Mutating a minibinder against TsaE

The target is the tRNA threonylcarbamoyladenosine biosynthesis protein TsaE from Mycobacteriales.

Target sequence: MAQQRRELPTVEDTEALGRELSADLTAGDLVVLDGPLGAGKTALTRGIADGLGVQGRVSSPTFVIARQHRAGAAAGAVPMVHVDAYRLGGDLDELDALDLDTDLQHAVVVVEWGLGVVEHLADRHLRVRLSREPESDVRTAVWEWVE

Starting binder sequence: MRVLRVLRALLRRNPGRKSQPVDFEALEAGISDSARGRELRRVIREFMRRNGISSERVVLTREGAEALIRYIEEAMR

In silico complex, binder last:
Amino acid sequence: MAQQRRELPTVEDTEALGRELSADLTAGDLVVLDGPLGAGKTALTRGIADGLGVQGRVSSPTFVIARQHRAGAAAGAVPMVHVDAYRLGGDLDELDALDLDTDLQHAVVVVEWGLGVVEHLADRHLRVRLSREPESDVRTAVWEWVE
Amino acid sequence: MRVLRVLRALLRRNPGRKSQPVDFEALEAGISDSARGRELRRVIREFMRRNGISSERVVLTREGAEALIRYIEEAMR
Repeated sequence: MAQQRRELPTVEDTEALGRELSADLTAGDLVVLDGPLGAGKTALTRGIADGLGVQGRVSSPTFVIARQHRAGAAAGAVPMVHVDAYRLGGDLDELDALDLDTDLQHAVVVVEWGLGVVEHLADRHLRVRLSREPESDVRTAVWEWVE
Repeated sequence: MRVLRVLRALLRRNPGRKSQPVDFEALEAGISDSARGRELRRVIREFMRRNGISSERVVLTREGAEALIRYIEEAMR
């Protein structure tokens, strides 16, 4: 599939993109978020979580590597596992210890900082690259399914 | 106390691991409804609130699991 691109002037635009992307996600799908600190990875994840209908607030606290968000009460809600792989430092043994392949059987798995580390977990994944210009609050998202 | 034994056993079973899986729902299920037990639940929930932990099942860093143990020890002295 062709690569897609969008400018995201506000955090609400980033969250709206996440909701839009969630329409194409189901249990077994892997989402890999790449981009520098402050580029909107967690905001995009909040949008995805909202669109999937999960329980619980999406945040990125210091001591937490992974958390499970159960499906909410709405019909068609899909559970999500949210992983921040920054603290794992690219250590594949630590990644394997998280058992994400088991989570993929039941959930959408969203991994921040996972580029180059988690792609092998699924036959395809949704790659989202977020960036910002040095002197602008506007973010840019570039995304594509990678098989 | 039982919660501390569970958390310490977790750290011993996972030596050298950065990732420490914690199920707060399971931890709290083992706490009695006594006054002491209610205090312990409040302490655990306050730790979660202070550290932005909003999910019952999480994977903490080793440092996070150690911080939880210390927080409980200090609060329940």

All structures and binding effects described here are computed predictions rather than measurements.

1. Binder loop residue G52 only grazes target S59 and P61. Would the G52E variant be predicted to bind more weakly than its parent, the starting design, or more strongly? Prediction: More strongly, most likely. E52 rests against target P61, and binder V58 gains contact with target R67. A side chain probably fills space that glycine leaves empty, and its negative charge may suit the target's nearby arginines. This variant becomes the parent.

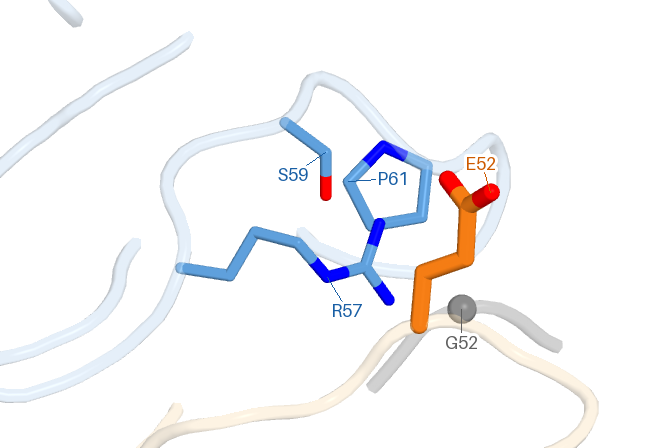
G52E beside target R57, S59 and P61, with the old side chain gray, the new one orange and target residues blue. Only one of the repeated predictions is pictured each time, with dashes for its possible hydrogen bonds; the description keeps to bonds found in a majority of the models.

2. Binder strand residue T61 pairs its backbone with target F63 and lies against F63 and I65. Would T61V be expected to raise or lower binding relative to the parent? Prediction: Lower it, most likely. Valine keeps these contacts and also reaches target R87, although binder R57 stops packing against target Q68. Since the two side chains are similar in shape, the threonine hydroxyl may be what matters.

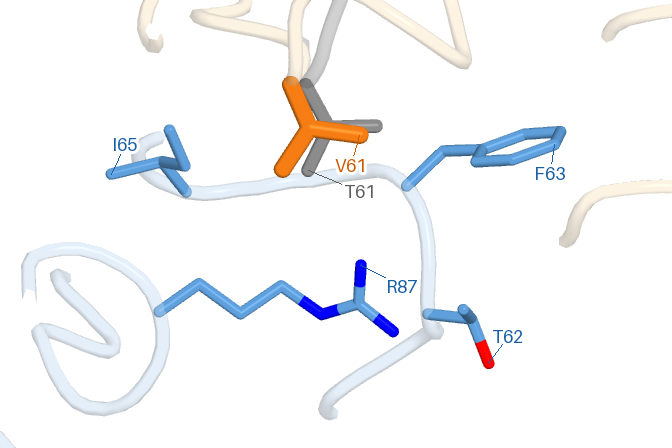
T61V with target T62, F63, I65 and R87.

3. Binder strand residue L60 brushes target F63, V64 and I65. Is L60T predicted to weaken the interaction? Prediction: Yes, greatly. Threonine touches the same residues just as lightly, but binder E25 loses its salt bridge to target R70, and binder R17 and S54 also lose contacts. Leucine may support the binder's shape in a way that positions these other residues.

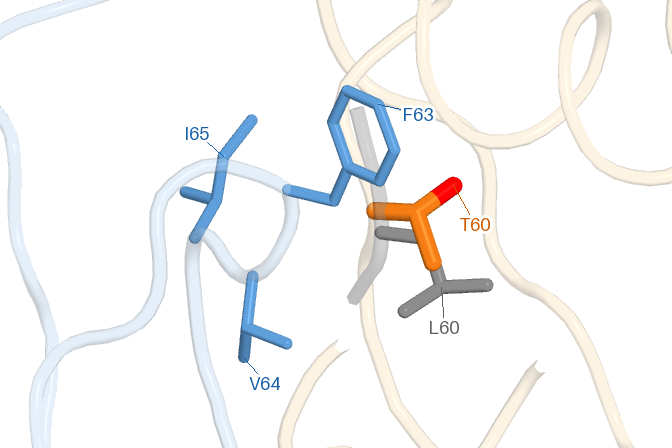
L60T with target F63, V64 and I65.

4. Binder helix residue E25 forms a salt bridge with target R70, while strand residue V58 leans on target R67. Is E25K/V58T expected to hold the target more firmly than the parent does? Prediction: No, about as firmly. K25 has no lasting contact, T58 shifts to target V64, and binder R57 loses its pairing with target Q68. New salt bridges, from binder E52 to target R57 and binder E56 to target R70, may compensate. Neither mutation is kept.

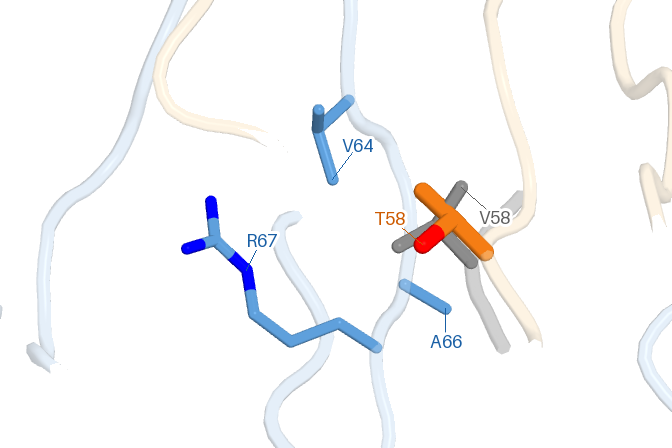
V58T with target V64, A66 and R67.

5. Binder helix residue N51 sits against target F63, and binder L60 skims target F63 through I65. Would N51E/L60V be predicted to bind more weakly than the parent, or more strongly? Prediction: More weakly, most likely. Local contacts look similar, but the binder loses its backbone pairing with target Q68 and its salt bridge to target R70. Either a charge beside the aromatic ring or the shorter strand side chain could be responsible.

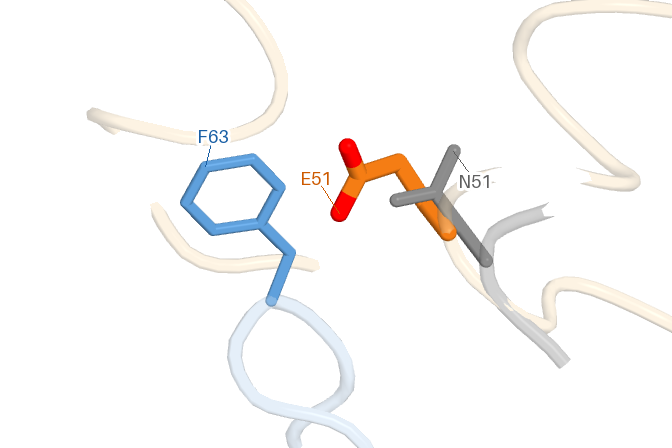
N51E with target F63.

6. Binder loop residue S55 hydrogen-bonds to the backbone of target Q68. Relative to the parent, would S55E be expected to raise or lower binding? Prediction: Raise it, most likely. E55 lies along target R67 and forms a salt bridge with it, while the backbone of binder E52 also bonds to that arginine. Closer engagement of R67 apparently outweighs the loss of binder S19's bonds to target E94 and binder E25's bridge to target R70. S55E joins G52E in the parent.

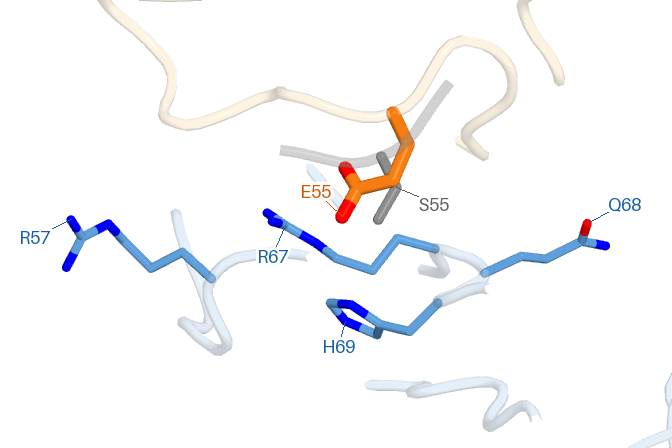
S55E with target R57, R67, Q68 and H69.

7. Binder V59 pairs its backbone with target I65 and A66 and nestles against both and L98, while binder L60 now contacts target V64. Does V59I/L60I weaken the modelled interaction? Prediction: Yes, it does. I59 keeps valine's contacts, but I60 makes only glancing contact with V64. That looser fit may be the cost, though the mutations are not separated.

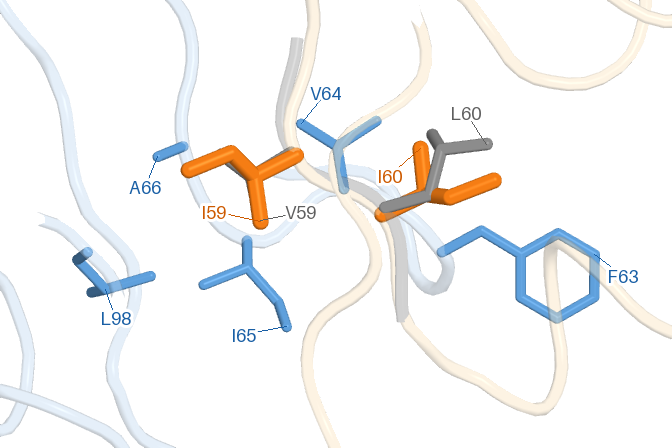
V59I/L60I with target F63, V64, I65, A66 and L98.

8. Binder strand residue V58 now only brushes target A66 and R67. Is V58I predicted to leave the target more firmly bound than the parent does? Prediction: No, much less firmly. Isoleucine presses against target V64 and R67, and binder S19 regains its bonds to target E94. These gains do not explain the result; perhaps the extra bulk crowds the paired strands.

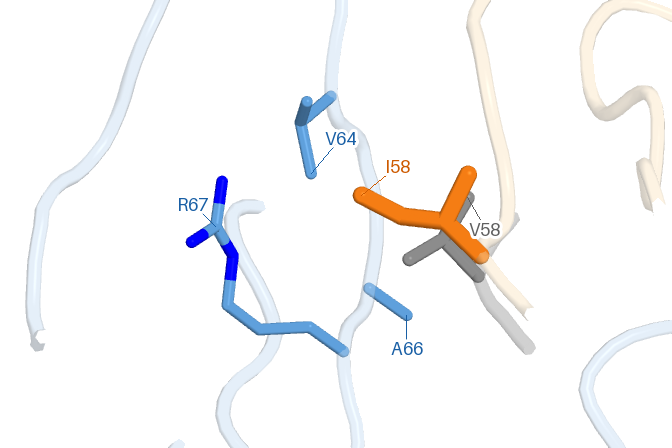
V58I with target V64, A66 and R67.

9. Binder helix residue G64 lies just within reach of target F63. Would G64S be expected to bind more weakly than the parent, or more strongly? Prediction: Far more weakly. No reliable bound arrangement emerges, so new contacts cannot be read. There may be no room for even a small side chain here.

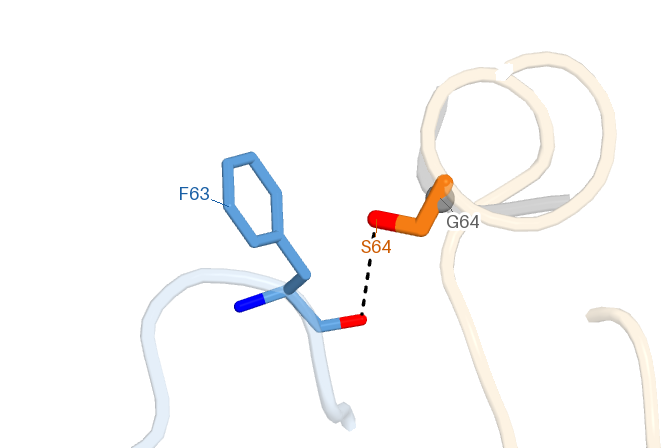
G64S with target F63.

10. Binder strand residue R57 has no persistent target contact in this parent. Would R57L be expected to raise or lower binding? Prediction: Lower it, most likely. Leucine finds no partner either, and binder R17 loses its bond to the backbone of target D93. The local contacts offer no explanation, so the effect may be indirect.

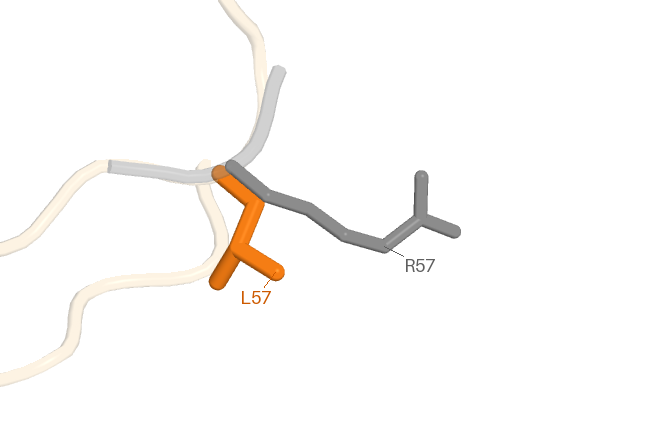
R57L, with no target residue close enough to be drawn.

11. Binder loop residue R17 bonds to the backbone of target D93, forms a salt bridge with E94 and lies against E94 and A97. Binder L60 contacts target V64. Is R17Q/L60H predicted to weaken the interaction? Prediction: Yes, severely. The binder can no longer be placed with confidence. Losing the positive charge, making the strand more polar, or both could account for this.

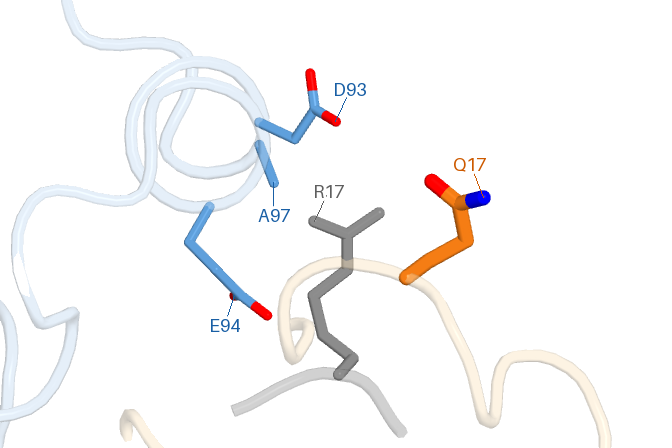
R17Q, laid onto the parent's pose, with target D93, E94 and A97.

12. Binder helix residue E63 scarcely reaches target F63. Is E63L expected to hold the target more firmly than the parent does? Prediction: No, far less firmly. Leucine makes no better contact with the ring, and binder R17 loses its bond to target D93. The size of the drop is unexplained, but a hydrophobic residue near an aromatic one does not guarantee packing.

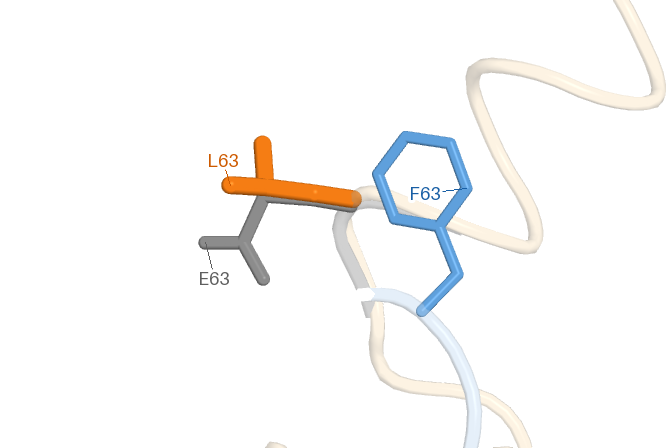
E63L with target F63.

13. Binder E52 hydrogen-bonds to target S59, rests on P61 and bonds through its backbone to R67. Would E52K be predicted to bind more weakly than the parent, or more strongly? Prediction: Much more weakly. Lysine keeps the P61 and R67 contacts but loses the bond to S59. Its positive charge probably also sits poorly near target R57 and R67.

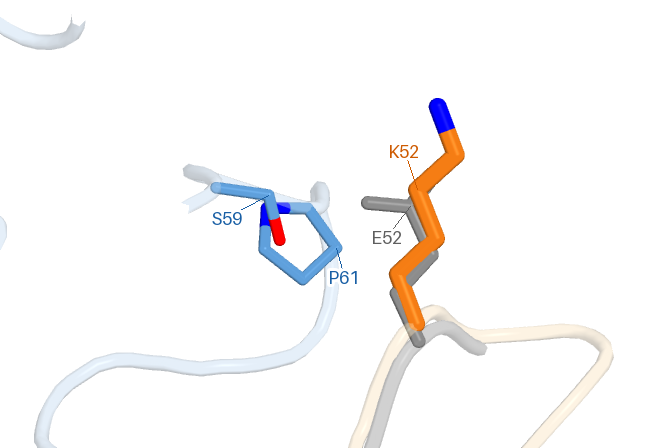
E52K with target S59 and P61.

14. Binder R17 engages target D93, E94 and A97. Relative to the parent, would R17Y be expected to raise or lower binding? Prediction: Lower it sharply. Tyrosine retains only packing against E94, and binder K18 loses its bond to the backbone of target L88. This acidic patch seems to need the charge and hydrogen bonding that arginine supplies.

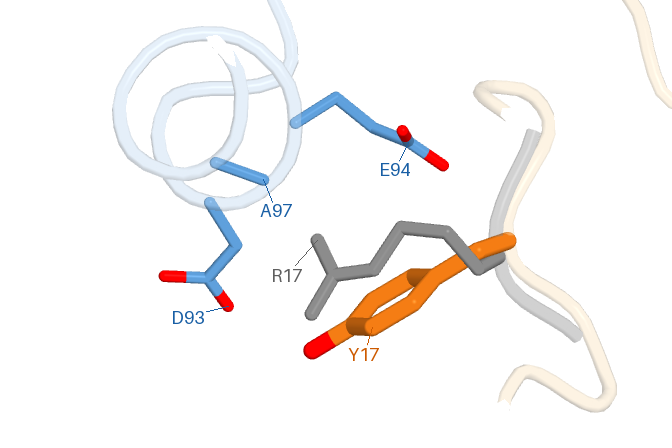
R17Y with target D93, E94 and A97.

15. Binder E52 contacts target S59, P61 and R67, and binder E55 forms a salt bridge with target R67. Does E52G/E55A weaken the computed interaction? Prediction: Yes, it weakens it. G52 bonds to S59 through its backbone but leaves P61, while A55 touches R67 without a salt bridge. The result agrees with trial 1, although each mutation's share is unknown.

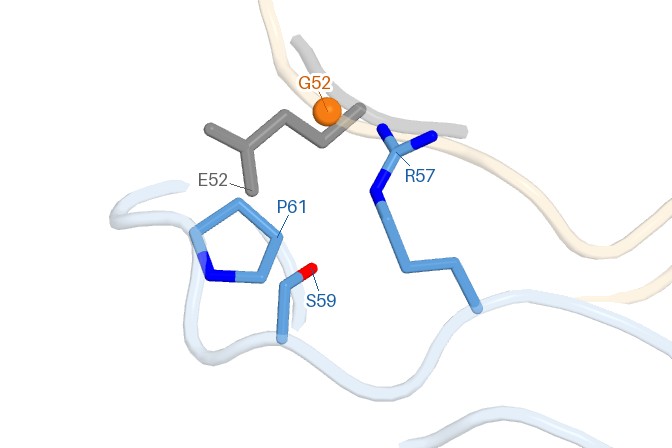
E52G with target R57, S59 and P61.

16. Binder loop residue S54 has no stable target partner in this parent. Is S54D predicted to leave the target more firmly bound? Prediction: No, about as firmly. Aspartate meets target R57 and forms a salt bridge, which may only repay the cost of stripping water from the charges. The parent keeps serine.

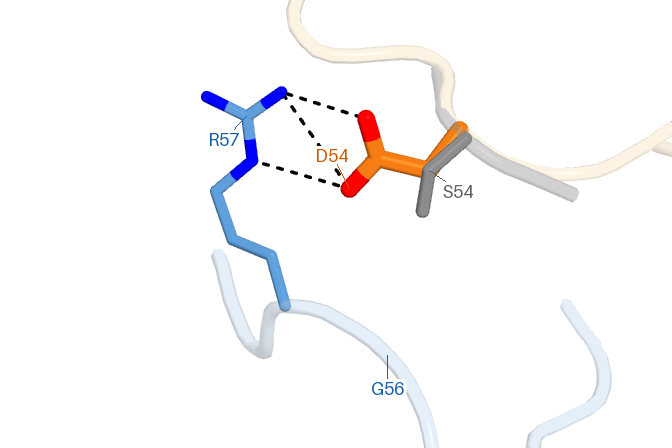
S54D with target G56 and R57.

17. Binder R17 holds target D93, E94 and A97, and binder loop residue I53 rests on target V64. Would R17K/I53R be expected to bind more weakly than the parent, or more strongly? Prediction: Far more weakly. No dependable complex is modelled. Lysine may fail to reproduce arginine's hydrogen bonds, or a charge beside the nonpolar V64 may be costly.

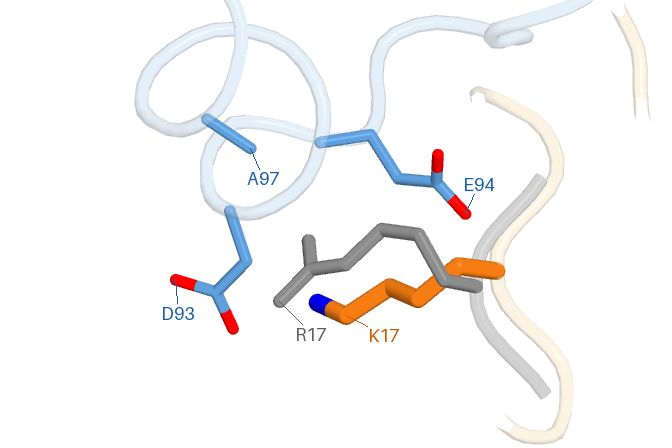
R17K with target D93, E94 and A97.

18. Binder loop residue K18 lies against target L88 and E94 and hydrogen-bonds with both. Would K18R be expected to raise or lower binding relative to the parent? Prediction: Lower it substantially. Arginine keeps these contacts and adds a bond to the backbone of target R87, but binder R17 stops packing against target E94. The larger group may disturb its neighbour, though the contacts hardly explain so large a drop.

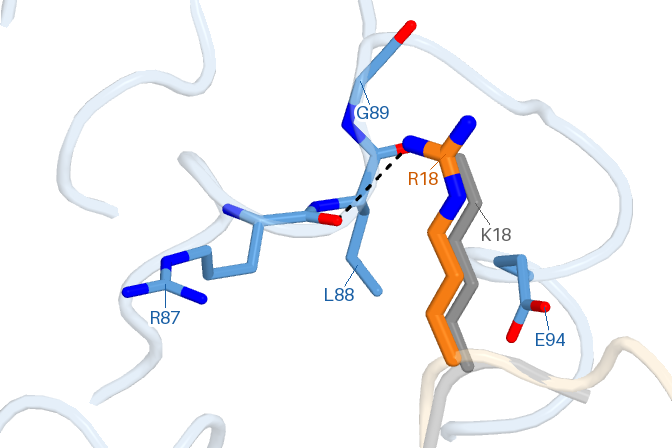
K18R with target R87, L88, G89 and E94.

19. Binder helix residue F47 grazes target F63, and binder E55 lies along target R67 in a salt bridge. Is F47Y/E55V predicted to weaken the interaction? Prediction: No, it tightens. Y47 still only grazes F63, while V55 fits against target R67, Q68 and H69. Binder S19 and E25 regain their bonds to target E94 and R70, respectively, although binder E52 loses hydrogen bonds. Broader packing may more than replace the salt bridge, but neither mutation can take sole credit. Both are kept.

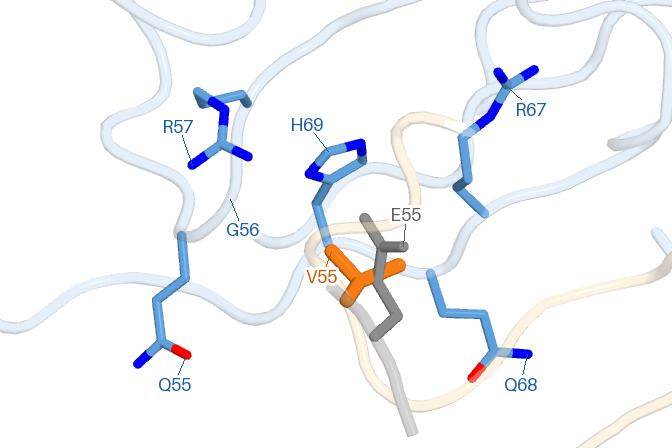
E55V with target Q55, G56, R57, R67, Q68 and H69.

The best design carries F47Y/G52E/S55V and is predicted to bind far better than the start, with a confidently modelled interface.

Final sequence: MRVLRVLRALLRRNPGRKSQPVDFEALEAGISDSARGRELRRVIREYMRRNEISVERVVLTREGAEALIRYIEEAMR

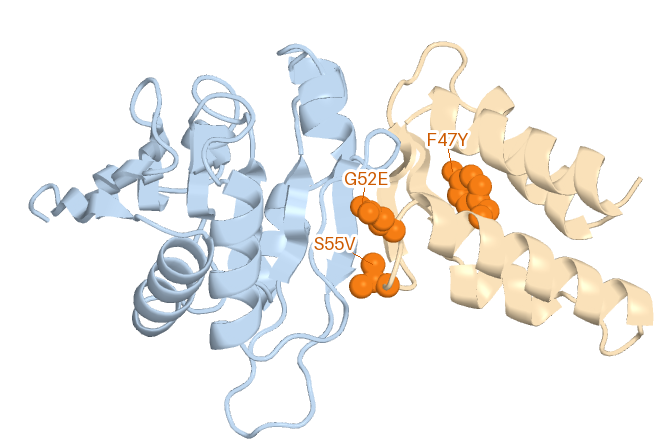
The final complex, with the target pale blue, the binder pale orange and side chains that differ from the start as orange spheres.

The predictions favor a binder whose strand pairs its backbone with target F63, I65, A66 and Q68 through binder R57, V59 and T61. Along it they prefer valine at 58, leucine at 60 and threonine at 61, with V59 reaching target L98. Nonpolar I53 covers target V64, and small G64 and A67 sit beside target F63.

At the acidic patch around target D93 and E94, the predictions favor arginine at binder position 17 and lysine at 18. Near target S59, P61 and R67 they favor glutamate at 52 and a side chain at 55 that packs against R67, with valine doing best in the company of Y47. They argue against a positive charge at 52, added bulk at 58 or 64, and leucine at 57 or 63. Even conservative swaps can be costly here, and an extra contact or salt bridge does not by itself improve predicted binding.